Side-chain swaps in a nanobody against a DUF551 protein

The target was a DUF551 domain-containing protein from Alcaligenaceae, possibly a single domain of it. Its site comprised loops and adjoining strands that mixed hydrophobic side chains, arginines and glycine backbone.

Target sequence: MSNWQPVTTNPPAAGQYEARIQMSEGRFLPIMVRYWDGTKWYSRTGRRYTGFGNCGDLSQQSWRPIPTDGGA

Starting nanobody (VHH): EVQLVESGGGLVQAGESLRLSCAASGSISRFHFLGWYRQPPGKQREGVAAIVDDDILYYAESVKGRFAISKANAKNTVYLQMNSLRPEDTAVYYCKVADSYGTYWGQGTQVTVSS

Modelled complex:
């Protein structure tokens, strides 16, 4: 929880990140994986445009580095 | 502008079922987020269920196994099937959808579950 960054802060590099959407106080969607291409967010593989980071209430959307496989 | 009209609420007994509908004035296929929220009496509005990007499903722990969110693109409608209703499910239920232009809320429909 403490290592989550708001989607209004860009990731440092293109790549995959863990992503989370808050539904309401204390209620979060399952952690998902999204791809940051340097400018927009996409599905895990980068093949499909998604809503995460691009629409909806951005103040309730966060990302963090993947703990075990950051694509290095 | 998108208009959302909820229906299907009402007064039911514990253990009964209701199906809520949220009809959109336009195509729902453009929305990346489709969700149901509820506001119990005297409490903050809370998330109940959601479909995100047509492949991610969310349910609040208190409703898992009892509620099911679905949609019918041909009817531009989002549904919430609510089974085995309990008095604590009493709330005003709202649908919410979101696209790249914004988020849109319905006006709400009252669900009251008596013991």
């Amino acid at each position: 929880m403490s290592n989550w960054q708001p989607v209004t802060t860009n990731p440092p590099a293109a790549g995959q990140y863990e992503a989370r959407i808050q539904m309401s106080e204390g209620r979060f969607l399952p952690i998902m994986v999204r791809y940051w291409d340097g400018t927009k967010w996409y599905s895990r593989t980068g093949r499909r445009y998604t809503g995460f980071g691009n629409c909806g209430d951005l103040s309730q959307q966060s990302w963090r580095p993947i703990p075990t496989d950051g694509g290095a | 502008e998108v208009q959302l009209v909820e229906s299907g609420g009402g007064l039911v007994q514990a253990g009964e079922s209701l199906r809520l509908s949220c009809a959109a004035s336009g195509s729902i296929s453009r929305f990346h987020f489709l969700g149901w929220y509820r506001q119990p009496p005297g409490k903050q509005r809370e998330g109940v269920a959601a479909i995100v990007d047509d492949d991610i499903l969310y349910y609040a722990e208190s409703v898992k196994g009892r509620f099911a969110i679905s949609k019918a693109n041909a009817k531009n409608t989002v549904y919430l099937q609510m089974n085995s209703l309990r008095p604590e499910d009493t709330a005003v239920y709202y649908c919410k959808v979101a696209d790249s232009y914004g988020t849109y809320w319905g006006q709400g429909t009252q669900v009251t579950v008596s013991s």

Numbering ran sequentially along each chain, without an antibody scheme. Every structure and binding outcome was computed, and none was measured. Each variant was made from the best design so far, called the parent sequence.

Variant 1. The predicted outcome of D99V for engagement of the target was an improvement. This CDR3 position only grazed target Cys55 and Gly56 before and after, so contacts did not explain the gain from removing its charge. The swap was kept.

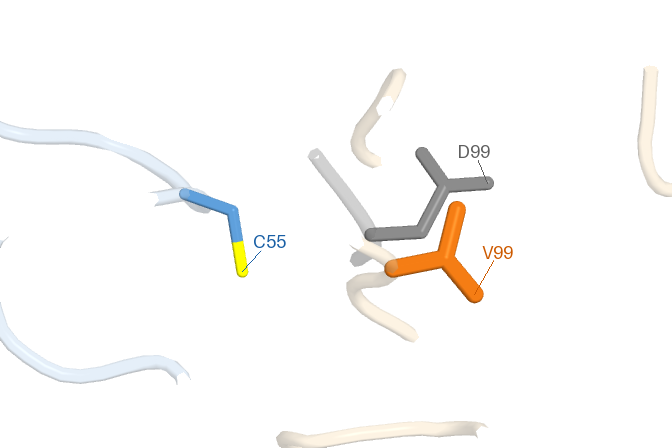
D99V beside target Cys55, with the old side chain gray, the new one orange and the target blue. Here and below, any dashes link polar atoms that lie close in one sampled model; some don't hold up in repeat predictions, and the text doesn't count them.

Variant 2. H32L was set against the parent sequence, and its modelled binding was inferior. In CDR1, His32 had rested against target Tyr49, Thr50, Gly51 and Cys55, hydrogen bonding to the Gly51 backbone. Leucine met target Ile21, Gly51, Phe52, Cys55 and Gln61 in a shifted pose, and binder Glu46 lost its salt bridge to target Arg27. The branched side chain probably fitted the original pose poorly, and histidine stayed.

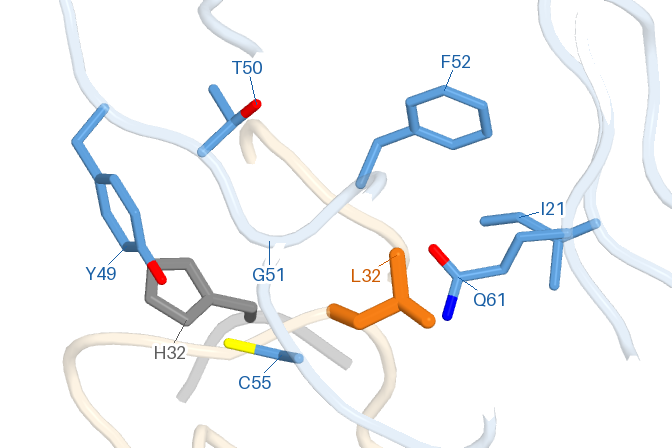
H32L among target Ile21, Tyr49, Thr50, Gly51, Phe52, Cys55 and Gln61.

Variant 3. Scoring D55E/S100L suggested unchanged predicted binding. In CDR2, Asp55 had formed a salt bridge with target Arg34, and the longer glutamate also reached Arg48. CDR3 position 100 remained peripheral, near target Cys55. The added charge pairing brought no evident benefit, and neither swap was kept.

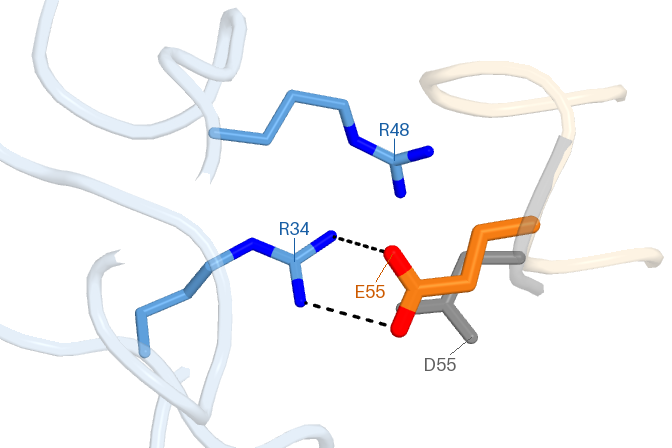
D55E with target Arg34 and Arg48.

Variant 4. With A50S/I56E, the binder was expected to bind far less avidly. In CDR2, Ala50 had touched target Met23, while Ile56 had covered target Pro30 and Met32. The variant could not be placed reliably. Polar groups probably suited this greasy surface badly, though neither swap was isolated. Both were dropped.

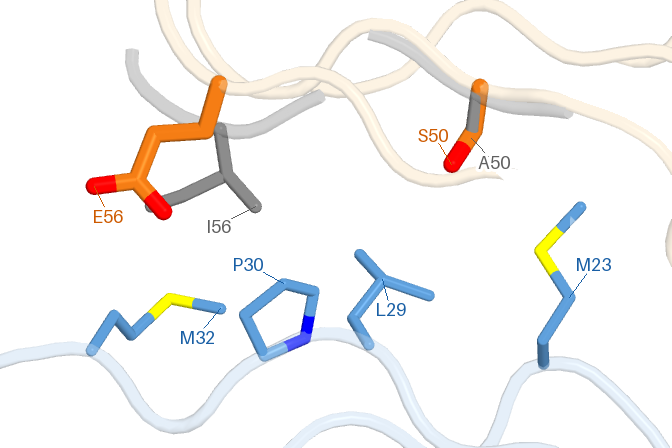
A50S/I56E laid onto the parent pose, with target Met23, Leu29, Pro30 and Met32.

Variant 5. Next to the parent sequence, D53S/T103I was predicted to bind far worse. Asp53 in CDR2 had paired with target Arg34, touched Thr50 and hydrogen bonded to Arg48 and the Gly51 backbone. Thr103 in CDR3 had only brushed target Gly56 and Asp57. No dependable pose emerged, either swap could have been responsible, and both were discarded.

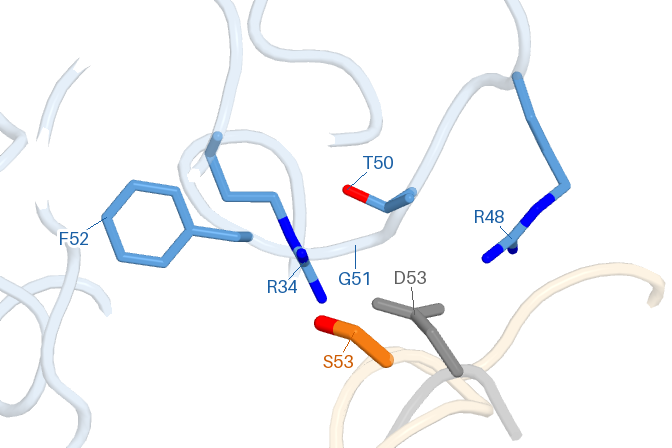
D53S with target Arg34, Arg48, Thr50 and Gly51.

Variant 6. With D53W/L57K, the binder ranked far below the parent sequence in predicted binding. Tryptophan replaced the carboxylate facing target Arg34 with a bulky ring, while lysine added charge where CDR2 had skimmed target Pro30. The pose became uncertain. Losing the salt bridge was a plausible cause, although the swaps were not separated, and neither was retained.

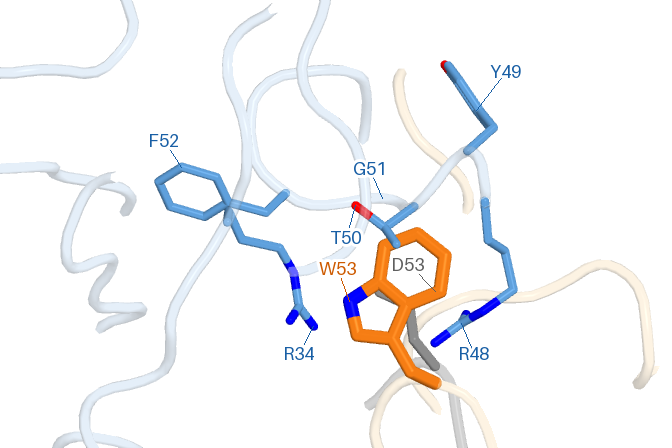
D53W laid onto the parent pose, with target Arg34, Arg48, Thr50 and Gly51.

Variant 7. The computed outcome of V52F/A98Y for engagement was an improvement. Val52 in CDR2 had reached only target Leu29, whereas phenylalanine spread across target Ile21, Leu29, Met32, Gly51 and Phe52. In CDR3, Ala98 had scarcely met target Gly56, but tyrosine lay against Cys55 and Gly56. Binder Asp53 also gained a hydrogen bond to target Thr50. Both rings plausibly filled unused space, and they were carried forward together.

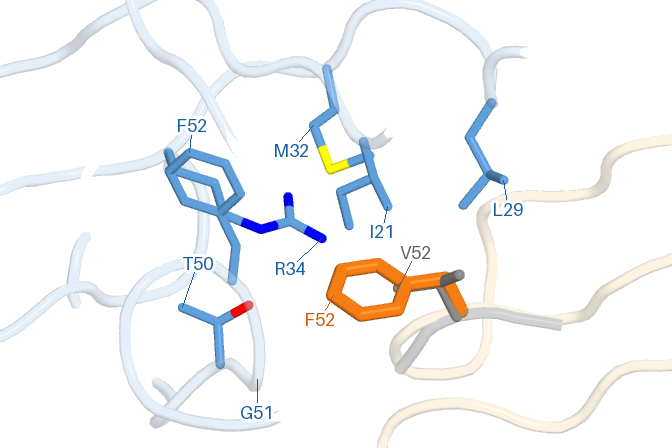
V52F with target Ile21, Leu29, Met32, Gly51 and Phe52.

Variant 8. T103I was set against the new parent sequence, and its predicted binding was far inferior. Threonine had made only glancing contact with target Gly56, yet isoleucine left no reliable pose. The contacts did not account for so large a loss. Threonine stayed.

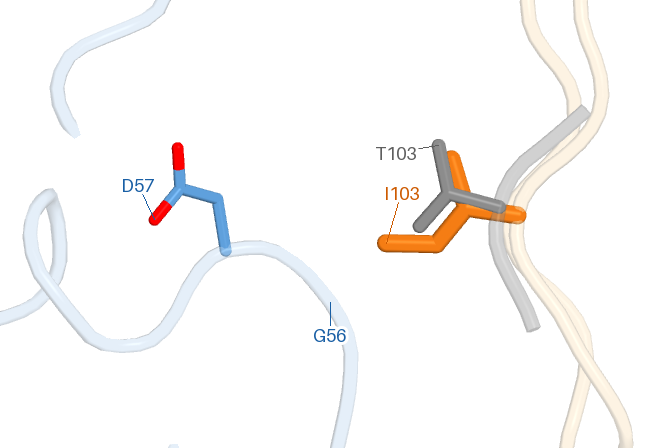
T103I laid onto the parent pose, with target Gly56 and Asp57.

Variant 9. Scoring H32L on this parent sequence suggested far poorer predicted binding. Histidine had still held the target Gly51 backbone and touched Tyr49, Thr50 and Cys55, while leucine now gave no trustworthy pose. Binder Phe52 may have occupied the space near target Ile21 that leucine had used earlier. The swap was dropped.

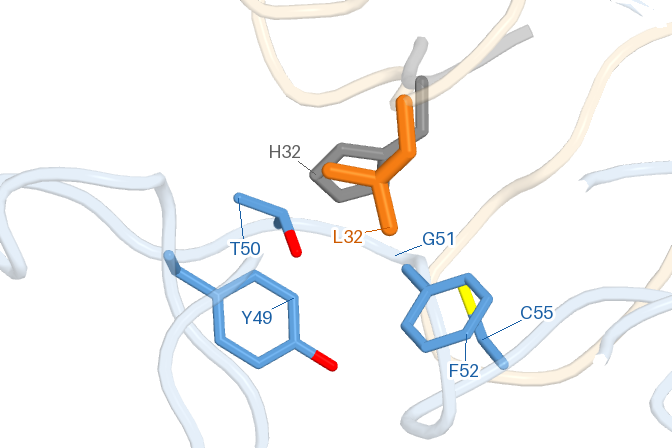
H32L with target Tyr49, Thr50, Gly51, Phe52 and Cys55.

Variant 10. With F52Q, the binder was expected to bind far less avidly. Of the broad patch under the ring, glutamine retained only target Met32, and binder Asp53 lost its hydrogen bond to target Thr50. A flexible amide apparently could not replace a flat hydrophobic face, so phenylalanine stayed.

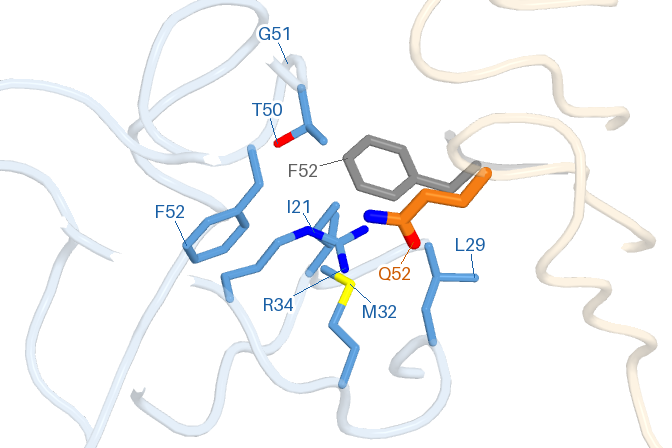
F52Q with target Ile21, Leu29, Met32 and Thr50.

Variant 11. Next to the parent sequence, D53F bound far worse in the prediction. Aspartate had supplied the salt bridge to target Arg34 and hydrogen bonds to Thr50 and the Gly51 backbone. A phenyl ring could supply none of these, which probably explained why no firm pose was found. Aspartate was retained.

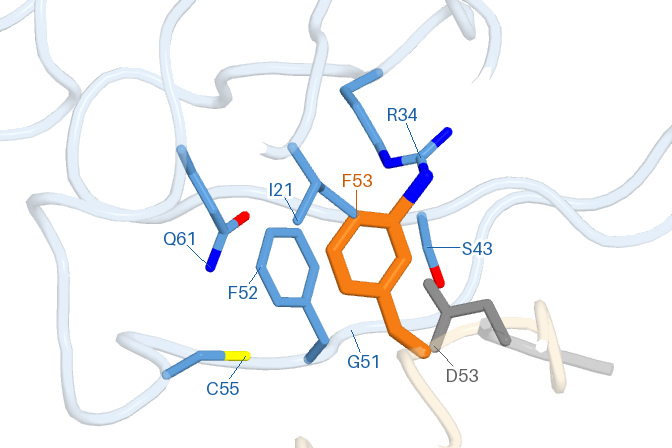
D53F with target Ile21, Arg34, Gly51 and Phe52.

Variant 12. With H32P, the binder ranked far above the parent sequence in predicted binding. Proline kept contact with target Tyr49, Gly51 and Cys55, giving up Thr50 and the hydrogen bond to Gly51. Binder Val99 gained a backbone-to-backbone hydrogen bond with target Gly56. The compact, rigid ring may have let the loops seat more closely, which leucine apparently did not. The swap was kept.

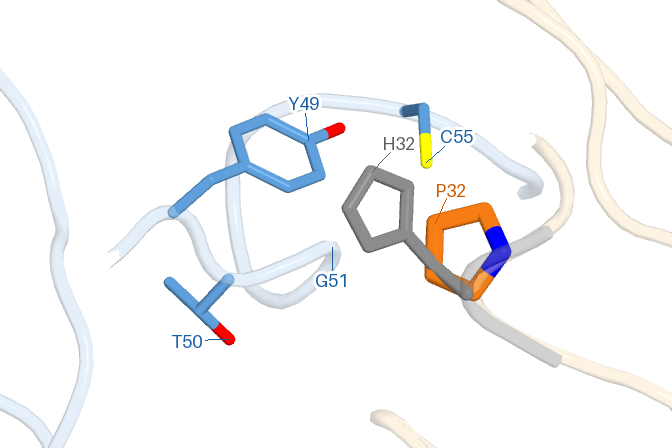
H32P with target Tyr49, Thr50, Gly51 and Cys55.

Variant 13. The predicted outcome of F52L for engagement was a large loss. Leucine remained hydrophobic but gave no credible pose, suggesting that spanning target Ile21, Leu29, Met32 and Phe52 depended on the ring's size and shape. The parent sequence stood.

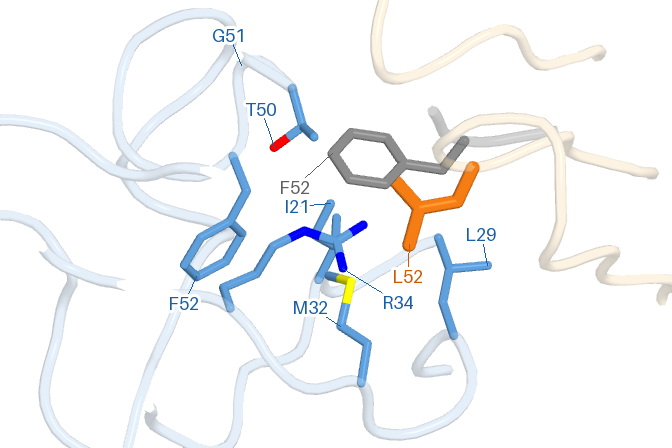
F52L with target Ile21, Leu29, Met32 and Phe52.

Variant 14. F33Y/S100V was set against the parent sequence, and its modelled binding was indistinguishable. The CDR1 ring at position 33 traded target Met23 for Leu29, one hydrophobic partner for another. Binder position 100 still only skirted target Asn54, Cys55 and Gly56. Neither swap was kept.

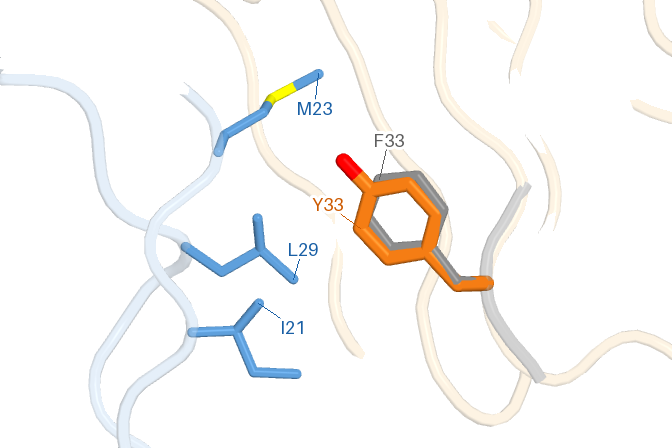
F33Y with target Ile21, Met23 and Leu29.

Variant 15. Scoring F52I/Y101H suggested far poorer predicted binding. Isoleucine removed the ring from the patch around target Leu29 and Met32, whereas Tyr101 in CDR3 had hardly reached target Gly56. No reliable pose remained. The result resembled F52L, but the histidine could have contributed, and both swaps were dropped.

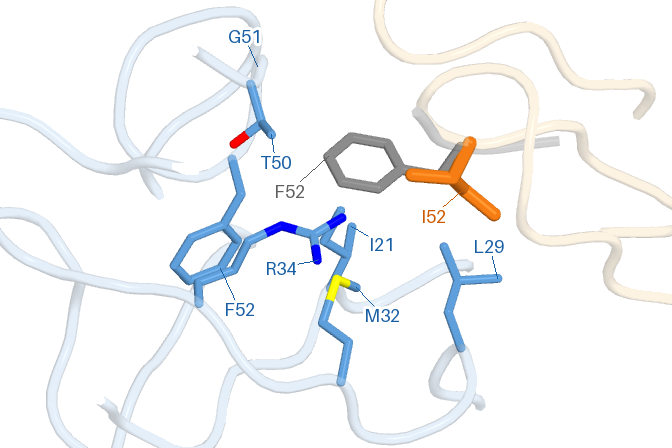
F52I with target Ile21, Leu29, Met32 and Phe52.

Variant 16. With F52M, the binder was expected to bind far less avidly. Methionine offered length and hydrophobicity, yet its placement on the target was unresolved. It probably lacked the rigid surface that phenylalanine had laid across target Ile21, Leu29 and Met32. The swap was discarded.

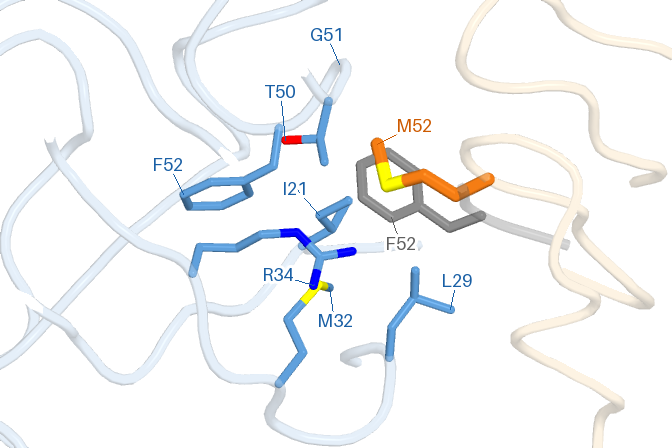
F52M with target Ile21, Leu29, Met32 and Phe52.

Variant 17. Next to the parent sequence, L57M was predicted to bind worse. Both side chains merely grazed target Pro30. Elsewhere, binder Ile56 gained contact with target Leu29, and binder Pro32 lost target Tyr49, so the effect seemed indirect. Leucine stayed.

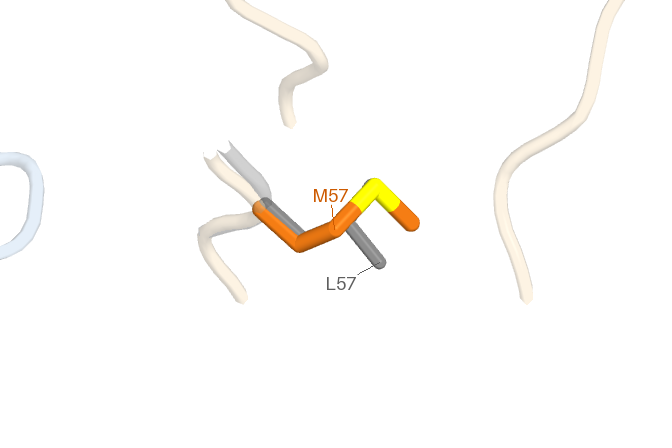
L57M, with no target residue near enough to be drawn.

The best design was variant 12, which carried H32P/V52F/A98Y/D99V. It was predicted to bind far better than the starting nanobody, with a confidently modelled interface.

Final sequence: EVQLVESGGGLVQAGESLRLSCAASGSISRFPFLGWYRQPPGKQREGVAAIFDDDILYYAESVKGRFAISKANAKNTVYLQMNSLRPEDTAVYYCKVYVSYGTYWGQGTQVTVSS

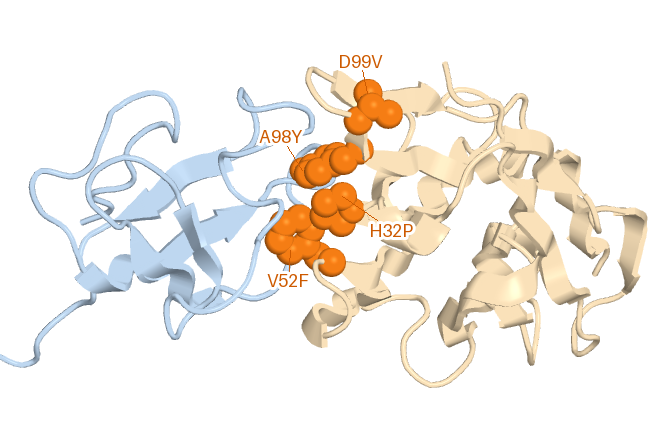
The final complex, with the target pale blue, the binder pale orange and side chains changed from the start as orange spheres.

Overall, the predictions favored a CDR2 with phenylalanine at 52 over the target's hydrophobic patch and aspartate at 53 facing target Arg34, Thr50 and Gly51, flanked by nonpolar Ala50 and Ile56. They also favored compact proline at binder position 32, with Tyr98 and Val99 along the target loop at Cys55 and Gly56, although Tyr98 was never tested alone. Binder Phe33, Tyr37 and Tyr58 surrounded target Met23, while framework Glu46 and Gly47 held target Arg27; of these, only position 33 was varied.

The predictions disfavored replacing the binder's ring at 52 with aliphatic or polar side chains, removing the acid at 53, and making 50 and 56 polar together. Leucine at 32, methionine at 57 and isoleucine at 103 also fared poorly, the last two showing that light contact did not make a position free to change.